# Fitting a minibinder to ferrous iron transport protein A

A protein surface that mixes exposed backbone, nonpolar side chains and charges of both signs poses a chemical problem: a binder must cover the nonpolar atoms while replacing the hydrogen bonds that polar groups make with water. Ferrous iron transport protein A from Campylobacter presents such a surface, here to an 87-residue minibinder. All structures and outcomes described are computed predictions rather than experimental measurements.

Target sequence: MTLDLLENGQMAKILNFNVTERLLERFFSLGLSKFKTIKKIESSLGSSTILIECNRMCLMLRYDEAKSIEVERI

Starting binder: QIRVKREKLPVIVEKIAKYTLRVTNLDTGETVDLTVPKDAREDDPAVLLDDPDYHITAWIDENNDLILRIKRKSTGWTIELLFPLNQ

In silico complex, binder last:
Amino acid sequence: MTLDLLENGQMAKILNFNVTERLLERFFSLGLSKFKTIKKIESSLGSSTILIECNRMCLMLRYDEAKSIEVERI
Amino acid sequence: QIRVKREKLPVIVEKIAKYTLRVTNLDTGETVDLTVPKDAREDDPAVLLDDPDYHITAWIDENNDLILRIKRKSTGWTIELLFPLNQ
């Protein structure tokens, strides 16, 4: 499943990123990588963005970015 | 206008102009307006605020979206918010 399908409060493990190398590099610099556990916090801006938490970092993703991140619910 | 509230970082952020963000500290009630330089980029981000409690940086990403990073120094918690410039 993709990250955009998570419900608020659900946790998941990242399986793969289907994004540009530039965006992948940004994610790595923030500590976001394959097999990390993330938690969906909320959707905002009329569901155009999704806030996730990983470790001590919260990251706001665009909906199209979230659709490009494969996850497995925990 | 985009409002984001986060329990671990008790601030409200509102985009009040194309390149200007209004940040309200919920603990103190203080409000500050921060303008992001149009030439700020991820490899050279603008430092908009750096006080004993908070470090705030911002830049324009490759998608022409405004990125705001707020770090709370006491806890090390970081939040990175996105404000579409095309919306």
């Amino acid at each position: 499943m993709t990250l955009d399908l998570l419900e608020n409060g659900q946790m998941a493990k990242i399986l793969n990123f289907n994004v540009t190398e530039r965006l992948l590099e940004r994610f790595f610099s923030l500590g976001l990588s394959k097999f990390k556990t993330i938690k969906k916090i909320e959707s905002s801006l009329g569901s155009s963005t999704i806030l996730i938490e990983c470790n001590r970092m919260c990251l706001m993703l665009r909906y199209d970015e979230a659709k490009s991140i494969e996850v497995e619910r925990i | 206008q985009i409002r984001v509230k986060r329990e671990k970082l008790p601030v409200i952020v509102e985009k009040i102009a194309k390149y200007t963000l209004r940040v309200t500290n919920l603990d103190t009630g203080e409000t500050v307006d921060l303008t992001v330089p149009k030439d700020a980029r991820e490899d050279d981000p603008a430092v908009l605020l750096d006080d004993p409690d908070y470090h705030i940086t911002a830049w324009i990403d490759e998608n022409n979206d405004l990125i705001l990073r707020i770090k709370r120094k006491s806890t090390g918690w970081t939040i990175e918010l996105l404000f579409p410039l095309n919306q």

The binder's last strand pairs with the target, with Thr78 and Glu80 making backbone hydrogen bonds to target Arg56, Cys58 and Met60. Every change is made in the binder, and each variant is compared with the template, the best design so far.

## 1. Positions 8 and 77

The first variant has tyrosine in place of Lys8 and arginine in place of Trp77. Lys8 lies in a loop without steady target contact, while Trp77, on the pairing strand, rests against target Glu53, Asn55 and Arg56. The variant ranks far lower and is discarded. No reliable bound arrangement emerges, so contacts cannot apportion the blame.

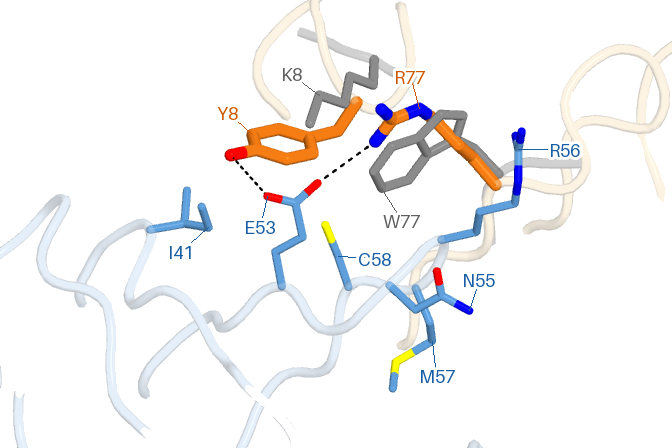
Arginine in place of Trp77 and tyrosine in place of Lys8 near target Glu53, Asn55, Arg56 and Cys58, with old side chains gray, new ones orange and target residues blue. These views use one predicted model apiece and draw its polar contacts as dashes; the text follows the consensus of the predictions, so the two can differ.

## 2. Position 82

Leu82, on the pairing strand, lies against target Met60 and Arg62. With tyrosine in place of Leu82, the design scores below the template, so leucine stays. The ring touches the same residues, suggesting that its bulk or hydroxyl suits this spot less well.

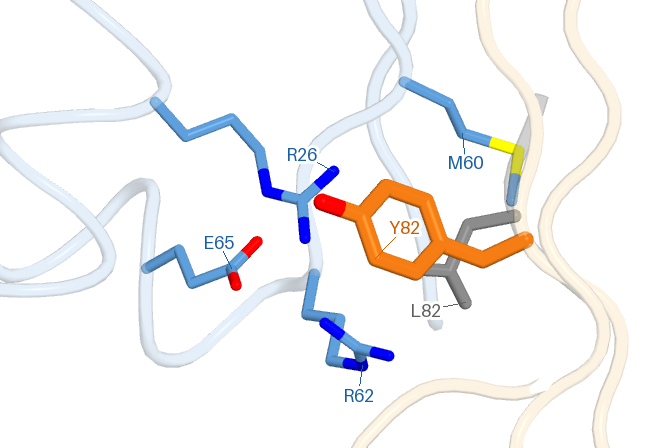
Tyrosine in place of Leu82, beside target Met60, Arg62 and Glu65.

## 3. Position 4

This variant puts tryptophan in place of Val4, a first-strand residue with no lasting target contact. It ranks about level and is not kept. The indole reaches target Leu51, and binder Trp77 gains contact with target Met57, but this extra packing brings no evident benefit.

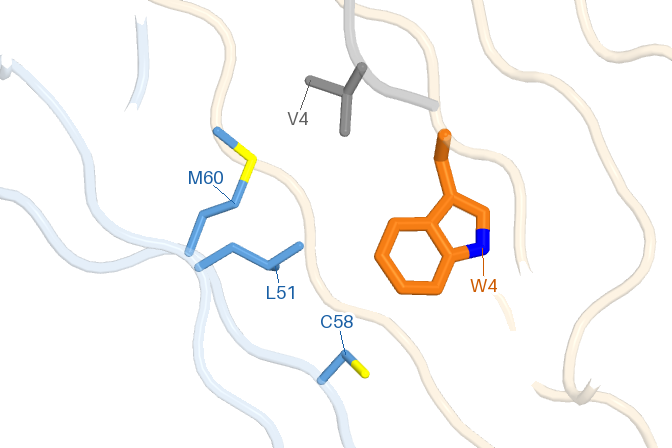
Tryptophan in place of Val4, with target Leu51, Cys58 and Met60.

## 4. Position 8

Tyrosine in place of Lys8, which has no steady target partner, now appears alone. The variant scores about the same, and the template stands. Tyr8 meets target Cys58, and binder Trp77 again touches target Met57. Since this change is tolerated, arginine at position 77 probably caused the large drop in variant 1.

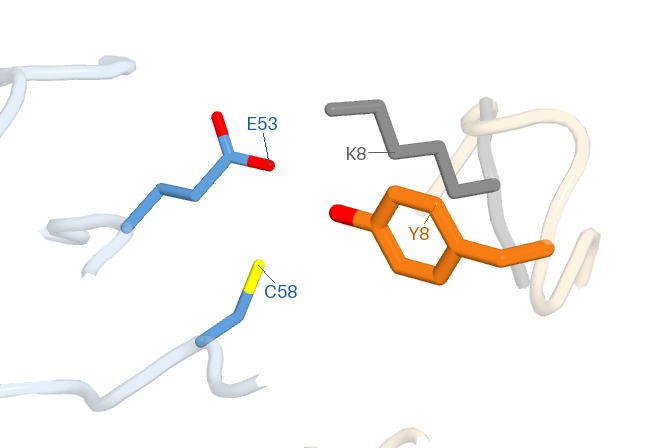
Tyrosine in place of Lys8, near target Glu53 and Cys58.

## 5. Position 63

The binder's loop residue Asn63 only grazes target Arg62. Arginine in place of Asn63 is superior by the score and enters the template. The new side chain lies along target Arg62 and forms a salt bridge with target Asp64. These interactions plausibly outweigh the repulsion between neighboring positive charges.

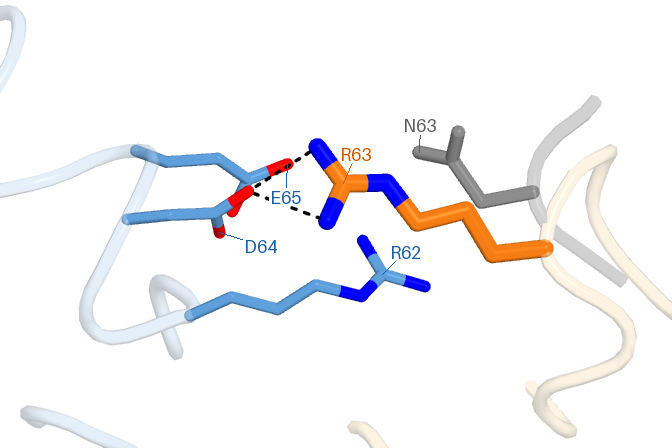
Arginine in place of Asn63, with target Arg62, Asp64 and Glu65.

## 6. Position 63

Next comes lysine in place of Arg63, the residue now touching target Arg62 and Asp64. The variant ranks lower, so arginine remains. Lysine keeps both the packing and the salt bridge, so the contacts alone do not explain the difference. Arginine's flat guanidinium group may stack and hydrogen-bond better than a compact ammonium group.

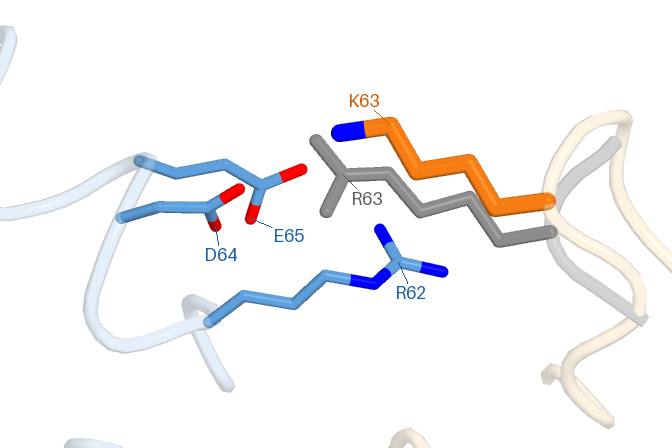
Lysine in place of Arg63, with target Arg62, Asp64 and Glu65.

## 7. Position 31

Valine in place of Thr31 exchanges a hydroxyl for a methyl group on a strand away from the target. The design scores level with the template and is set aside. Valine is likewise out of reach of the target.

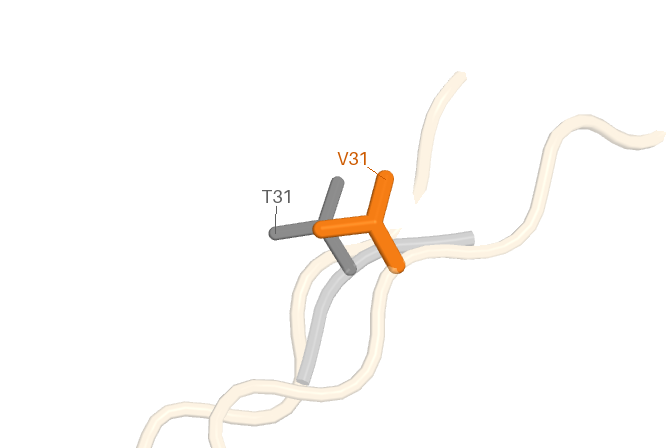
Valine in place of Thr31, with no target residue near enough to draw.

## 8. Position 69

Binder Arg69, a strand residue, brushes target Leu30. With phenylalanine in place of Arg69, the variant ranks higher and becomes the template. Phe69 makes no steady target contact, leaving the gain unexplained by the interface. Removing a charge near a nonpolar residue, or improving the binder's own packing, might contribute.

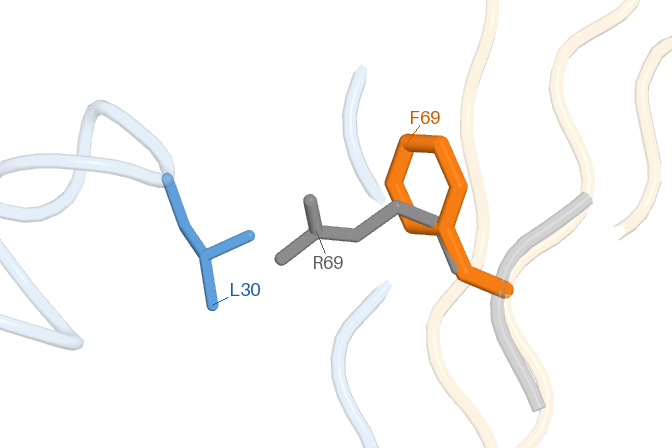
Phenylalanine in place of Arg69, near target Leu30.

## 9. Positions 63 and 82

Glutamine in place of Arg63 accompanies phenylalanine in place of Leu82. The arginine touches target Arg62 and Asp64, and the leucine target Met60 and Arg62. The pair is inferior by the score and is dropped.

Gln63 hydrogen-bonds to target Arg62 but loses the salt bridge. Phe82 adds target Thr49 and Leu61 to leucine's partners, and binder Trp77 reaches target Cys58. The lost bridge or the larger ring could be responsible, as neither change is isolated.

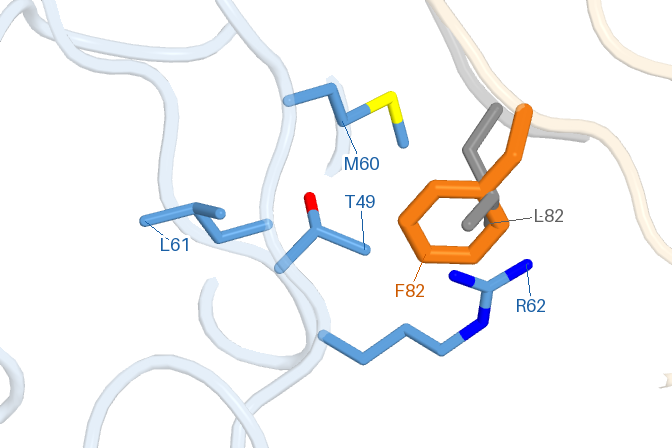
Phenylalanine in place of Leu82, among target Thr49, Met60, Leu61 and Arg62.

## 10. Positions 44 and 63

This variant has asparagine in place of Asp44, a loop residue without steady target contact, and tyrosine in place of Arg63, the partner of target Arg62 and Asp64. It scores below the template, which is retained. Asn44 finds no partner, while Tyr63 only leans on target Arg62. The missing salt bridge is the likelier cause, though the changes are not separated.

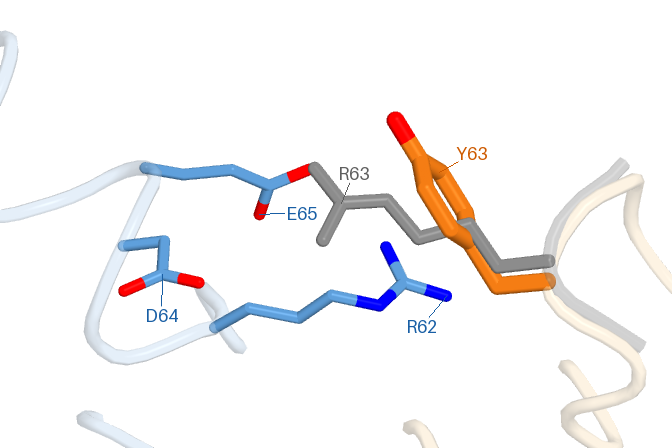
Tyrosine in place of Arg63, with target Arg62, Asp64 and Glu65.

## 11. Position 8

Proline in place of Lys8 restricts the backbone at a loop position with no stable target contact. The ranking hardly moves, and lysine stays. Proline also makes no contact, so this position appears to tolerate quite different side chains.

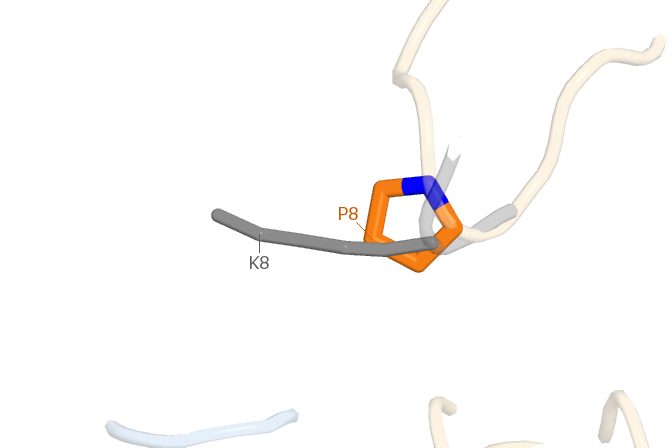
Proline in place of Lys8, with no target residue close enough to show.

## 12. Position 63

Glutamate in place of Arg63 reverses the charge that faces target Arg62 and Asp64. The variant ranks lower and is discarded. Glu63 rests against target Arg62 without forming a salt bridge, and the bridge to target Asp64 is gone. The position therefore seems to answer more to the target's aspartate than to its arginine.

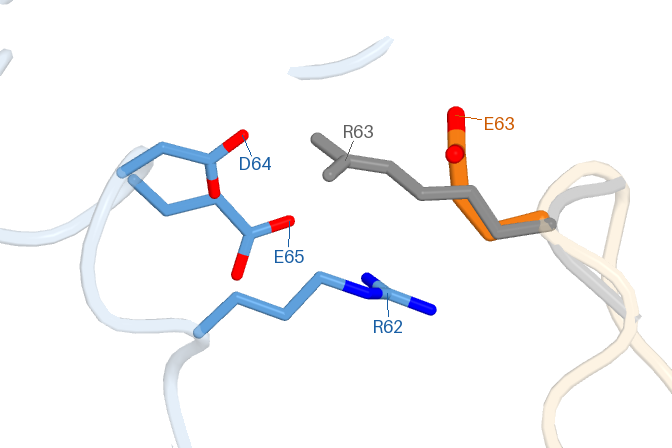
Glutamate in place of Arg63, with target Arg62, Asp64 and Glu65.

## 13. Position 38

Binder Lys38 occupies a loop clear of the target. Proline in place of Lys38 scores about equally and is not adopted. It too stays clear, and the loop apparently accepts the stiffer backbone.

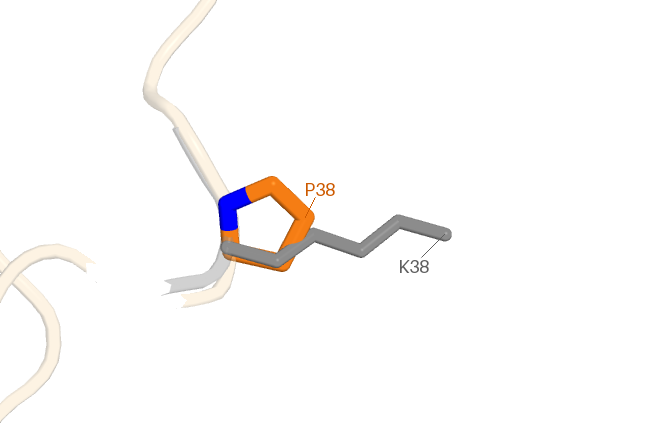
Proline in place of Lys38, with no target residue within drawing range.

## 14. Position 42

In the current template, the binder's loop residue Glu42 forms a salt bridge with target Arg22. Serine in place of Glu42 ranks alongside the template, which is kept. Serine has no steady target contact, so the bridge seems to contribute little, as is common for ion pairs exposed to water.

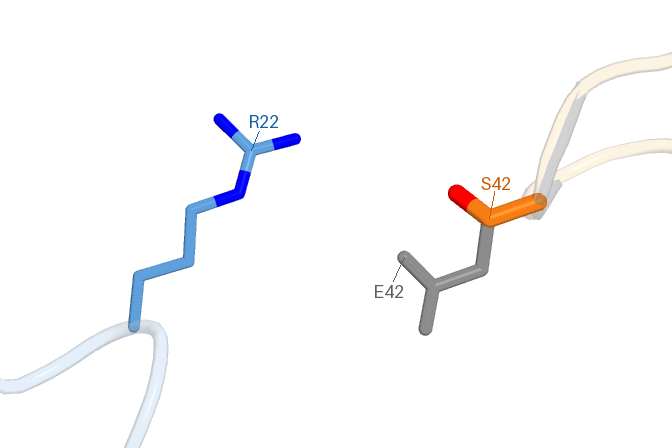
Serine in place of binder Glu42, near target Arg22.

## 15. Position 82

Glutamine in place of Leu82 brings an amide to the spot against target Met60 and Arg62. The design scores far below the template and is rejected.

Gln82 retains both neighbors and adds hydrogen bonds to the target's Met60 backbone and Glu65. However, the salt bridges from binder Asp61 to target Arg62 and from binder Arg63 to target Asp64 disappear. The new bonds probably fail to repay the cost of stripping water from the amide and disturbing nearby charges.

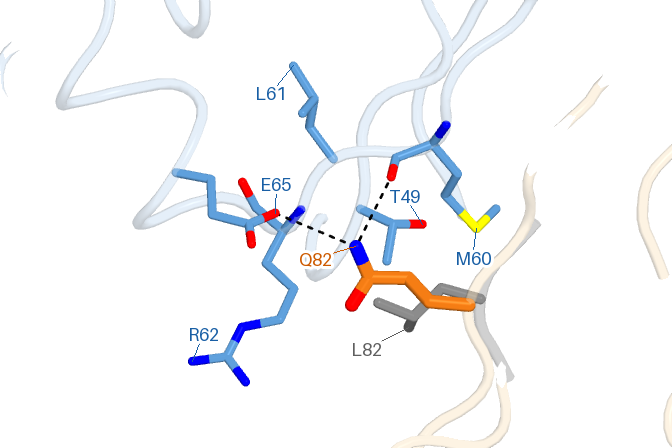
Glutamine in place of Leu82, among target Thr49, Met60, Arg62 and Glu65.

## 16. Positions 3 and 63

Here methionine in place of Arg3 joins glutamate in place of Arg63. Arg3, on the first strand, skims target Glu42, while Arg63 engages target Arg62 and Asp64. By the score the variant is inferior, and neither change is kept. Met3 remains marginal, and Glu63 touches only target Arg62. Variant 12 suggests that the glutamate suffices to explain the decline.

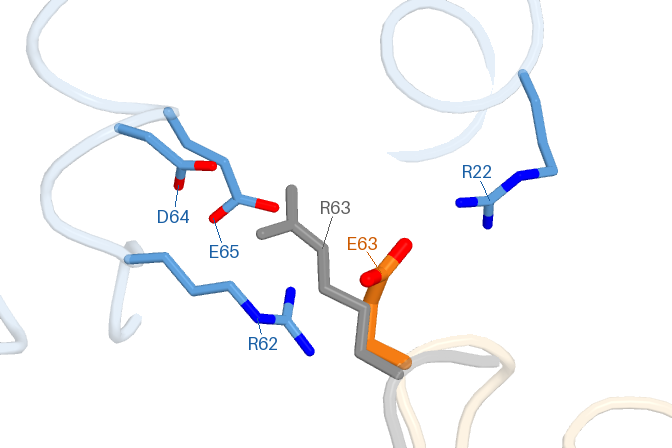
Glutamate in place of Arg63, with target Arg22, Arg62, Asp64 and Glu65.

## 17. Positions 77 and 82

The pairing strand receives tyrosine in place of Trp77 and glutamine in place of Leu82. The tryptophan covers target Glu53, Asn55 and Arg56, and the leucine target Met60 and Arg62. This variant ranks far lower, leaving the template unchanged.

Tyr77 hydrogen-bonds to target Glu53 and trades target Asn55 for Cys58, while binder Arg6 comes near the like charge of target Lys39. Gln82 behaves as in variant 15, with the same salt bridges lost. It could account for the drop, so tyrosine's own effect remains uncertain.

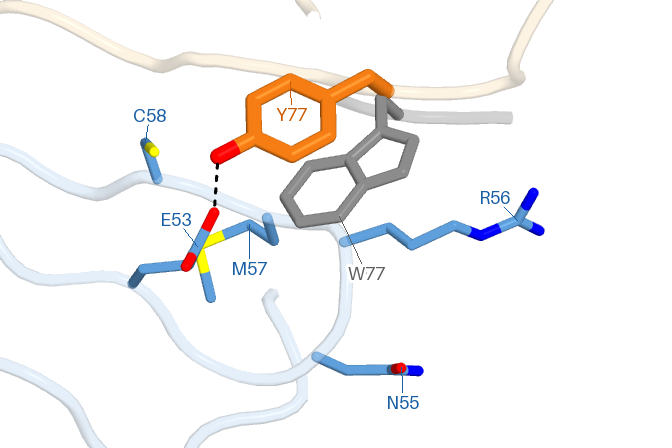
Tyrosine in place of Trp77, with target Glu53, Asn55, Arg56 and Cys58.

## 18. Positions 10 and 61

Glycine in place of Pro10 is combined with threonine in place of Asp61. Both sit in strands, where Pro10 has no steady target contact and Asp61 forms a salt bridge with target Arg62. The variant scores above the template and replaces it.

Neither new residue holds a target contact. Elsewhere, binder Trp77 gains target Cys58 and binder Pro84 gains target Thr49, while binder Ile2 leaves target Met60. The binder may settle differently, but neither change can be credited alone.

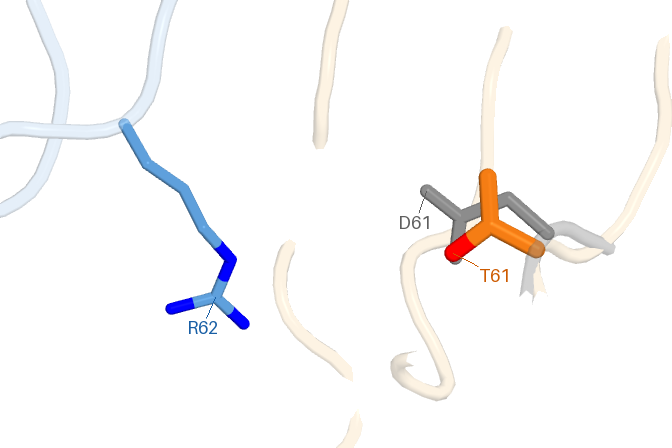
Threonine in place of Asp61, near target Arg62.

## 19. Position 81

Leu81, on the pairing strand, presses against target Met60. Isoleucine in place of Leu81 ranks about the same and is not carried forward. It preserves that contact, although binder Pro84 loses target Thr49. Either branched shape seems adequate here.

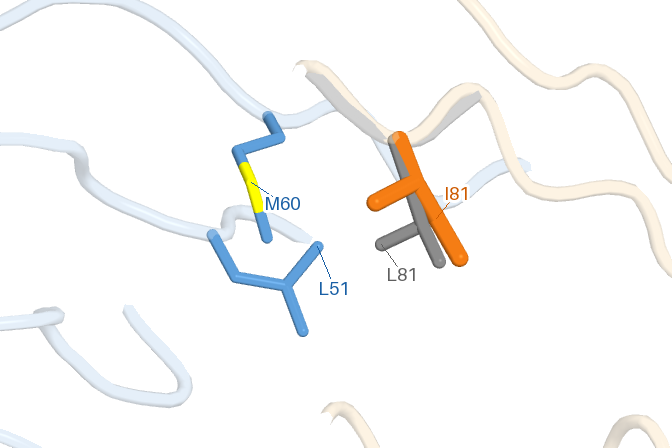
Isoleucine in place of Leu81, beside target Leu51 and Met60.

## What the predictions favor

The best design is variant 18, which ranks far higher than the start. It carries glycine in place of Pro10, threonine in place of Asp61, arginine in place of Asn63 and phenylalanine in place of Arg69.

Final binder: QIRVKREKLGVIVEKIAKYTLRVTNLDTGETVDLTVPKDAREDDPAVLLDDPDYHITAWITERNDLILFIKRKSTGWTIELLFPLNQ

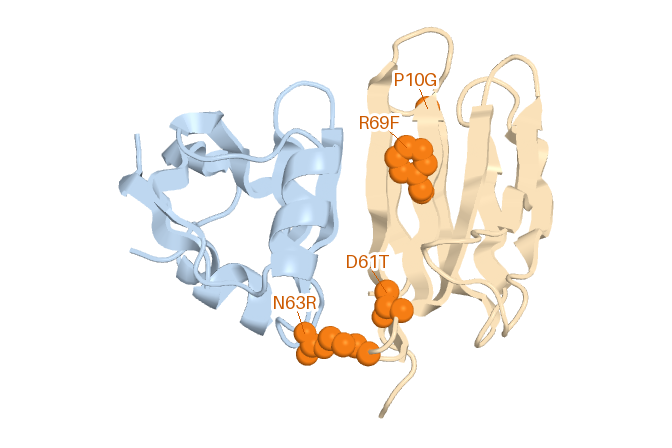
The final complex, with the target pale blue, the binder pale orange and side chains that differ from the start as orange spheres.

The modelled interface rests on strand pairing through binder Thr78 and Glu80. Along that strand, the predictions favor tryptophan at 77, a branched nonpolar residue at 81, and leucine at 82 against target Met60 and Arg62. In the nearby loop they favor arginine at 63, reaching target Asp64. Binder Arg6, Asp65 and Glu80 form salt bridges with target Glu53, Arg62 and Arg26, respectively, although no variant tests them. Binder Phe69 and the combination of Gly10 and Thr61 are also favored, for less clear reasons.

The predictions argue against glutamine or tyrosine at 82, against replacing Arg63 even with lysine, and probably against arginine at 77. Extra packing from positions 4 and 8 earns no advantage, so predicted binding appears to depend more on suitable chemistry at the central positions than on touching more of the target.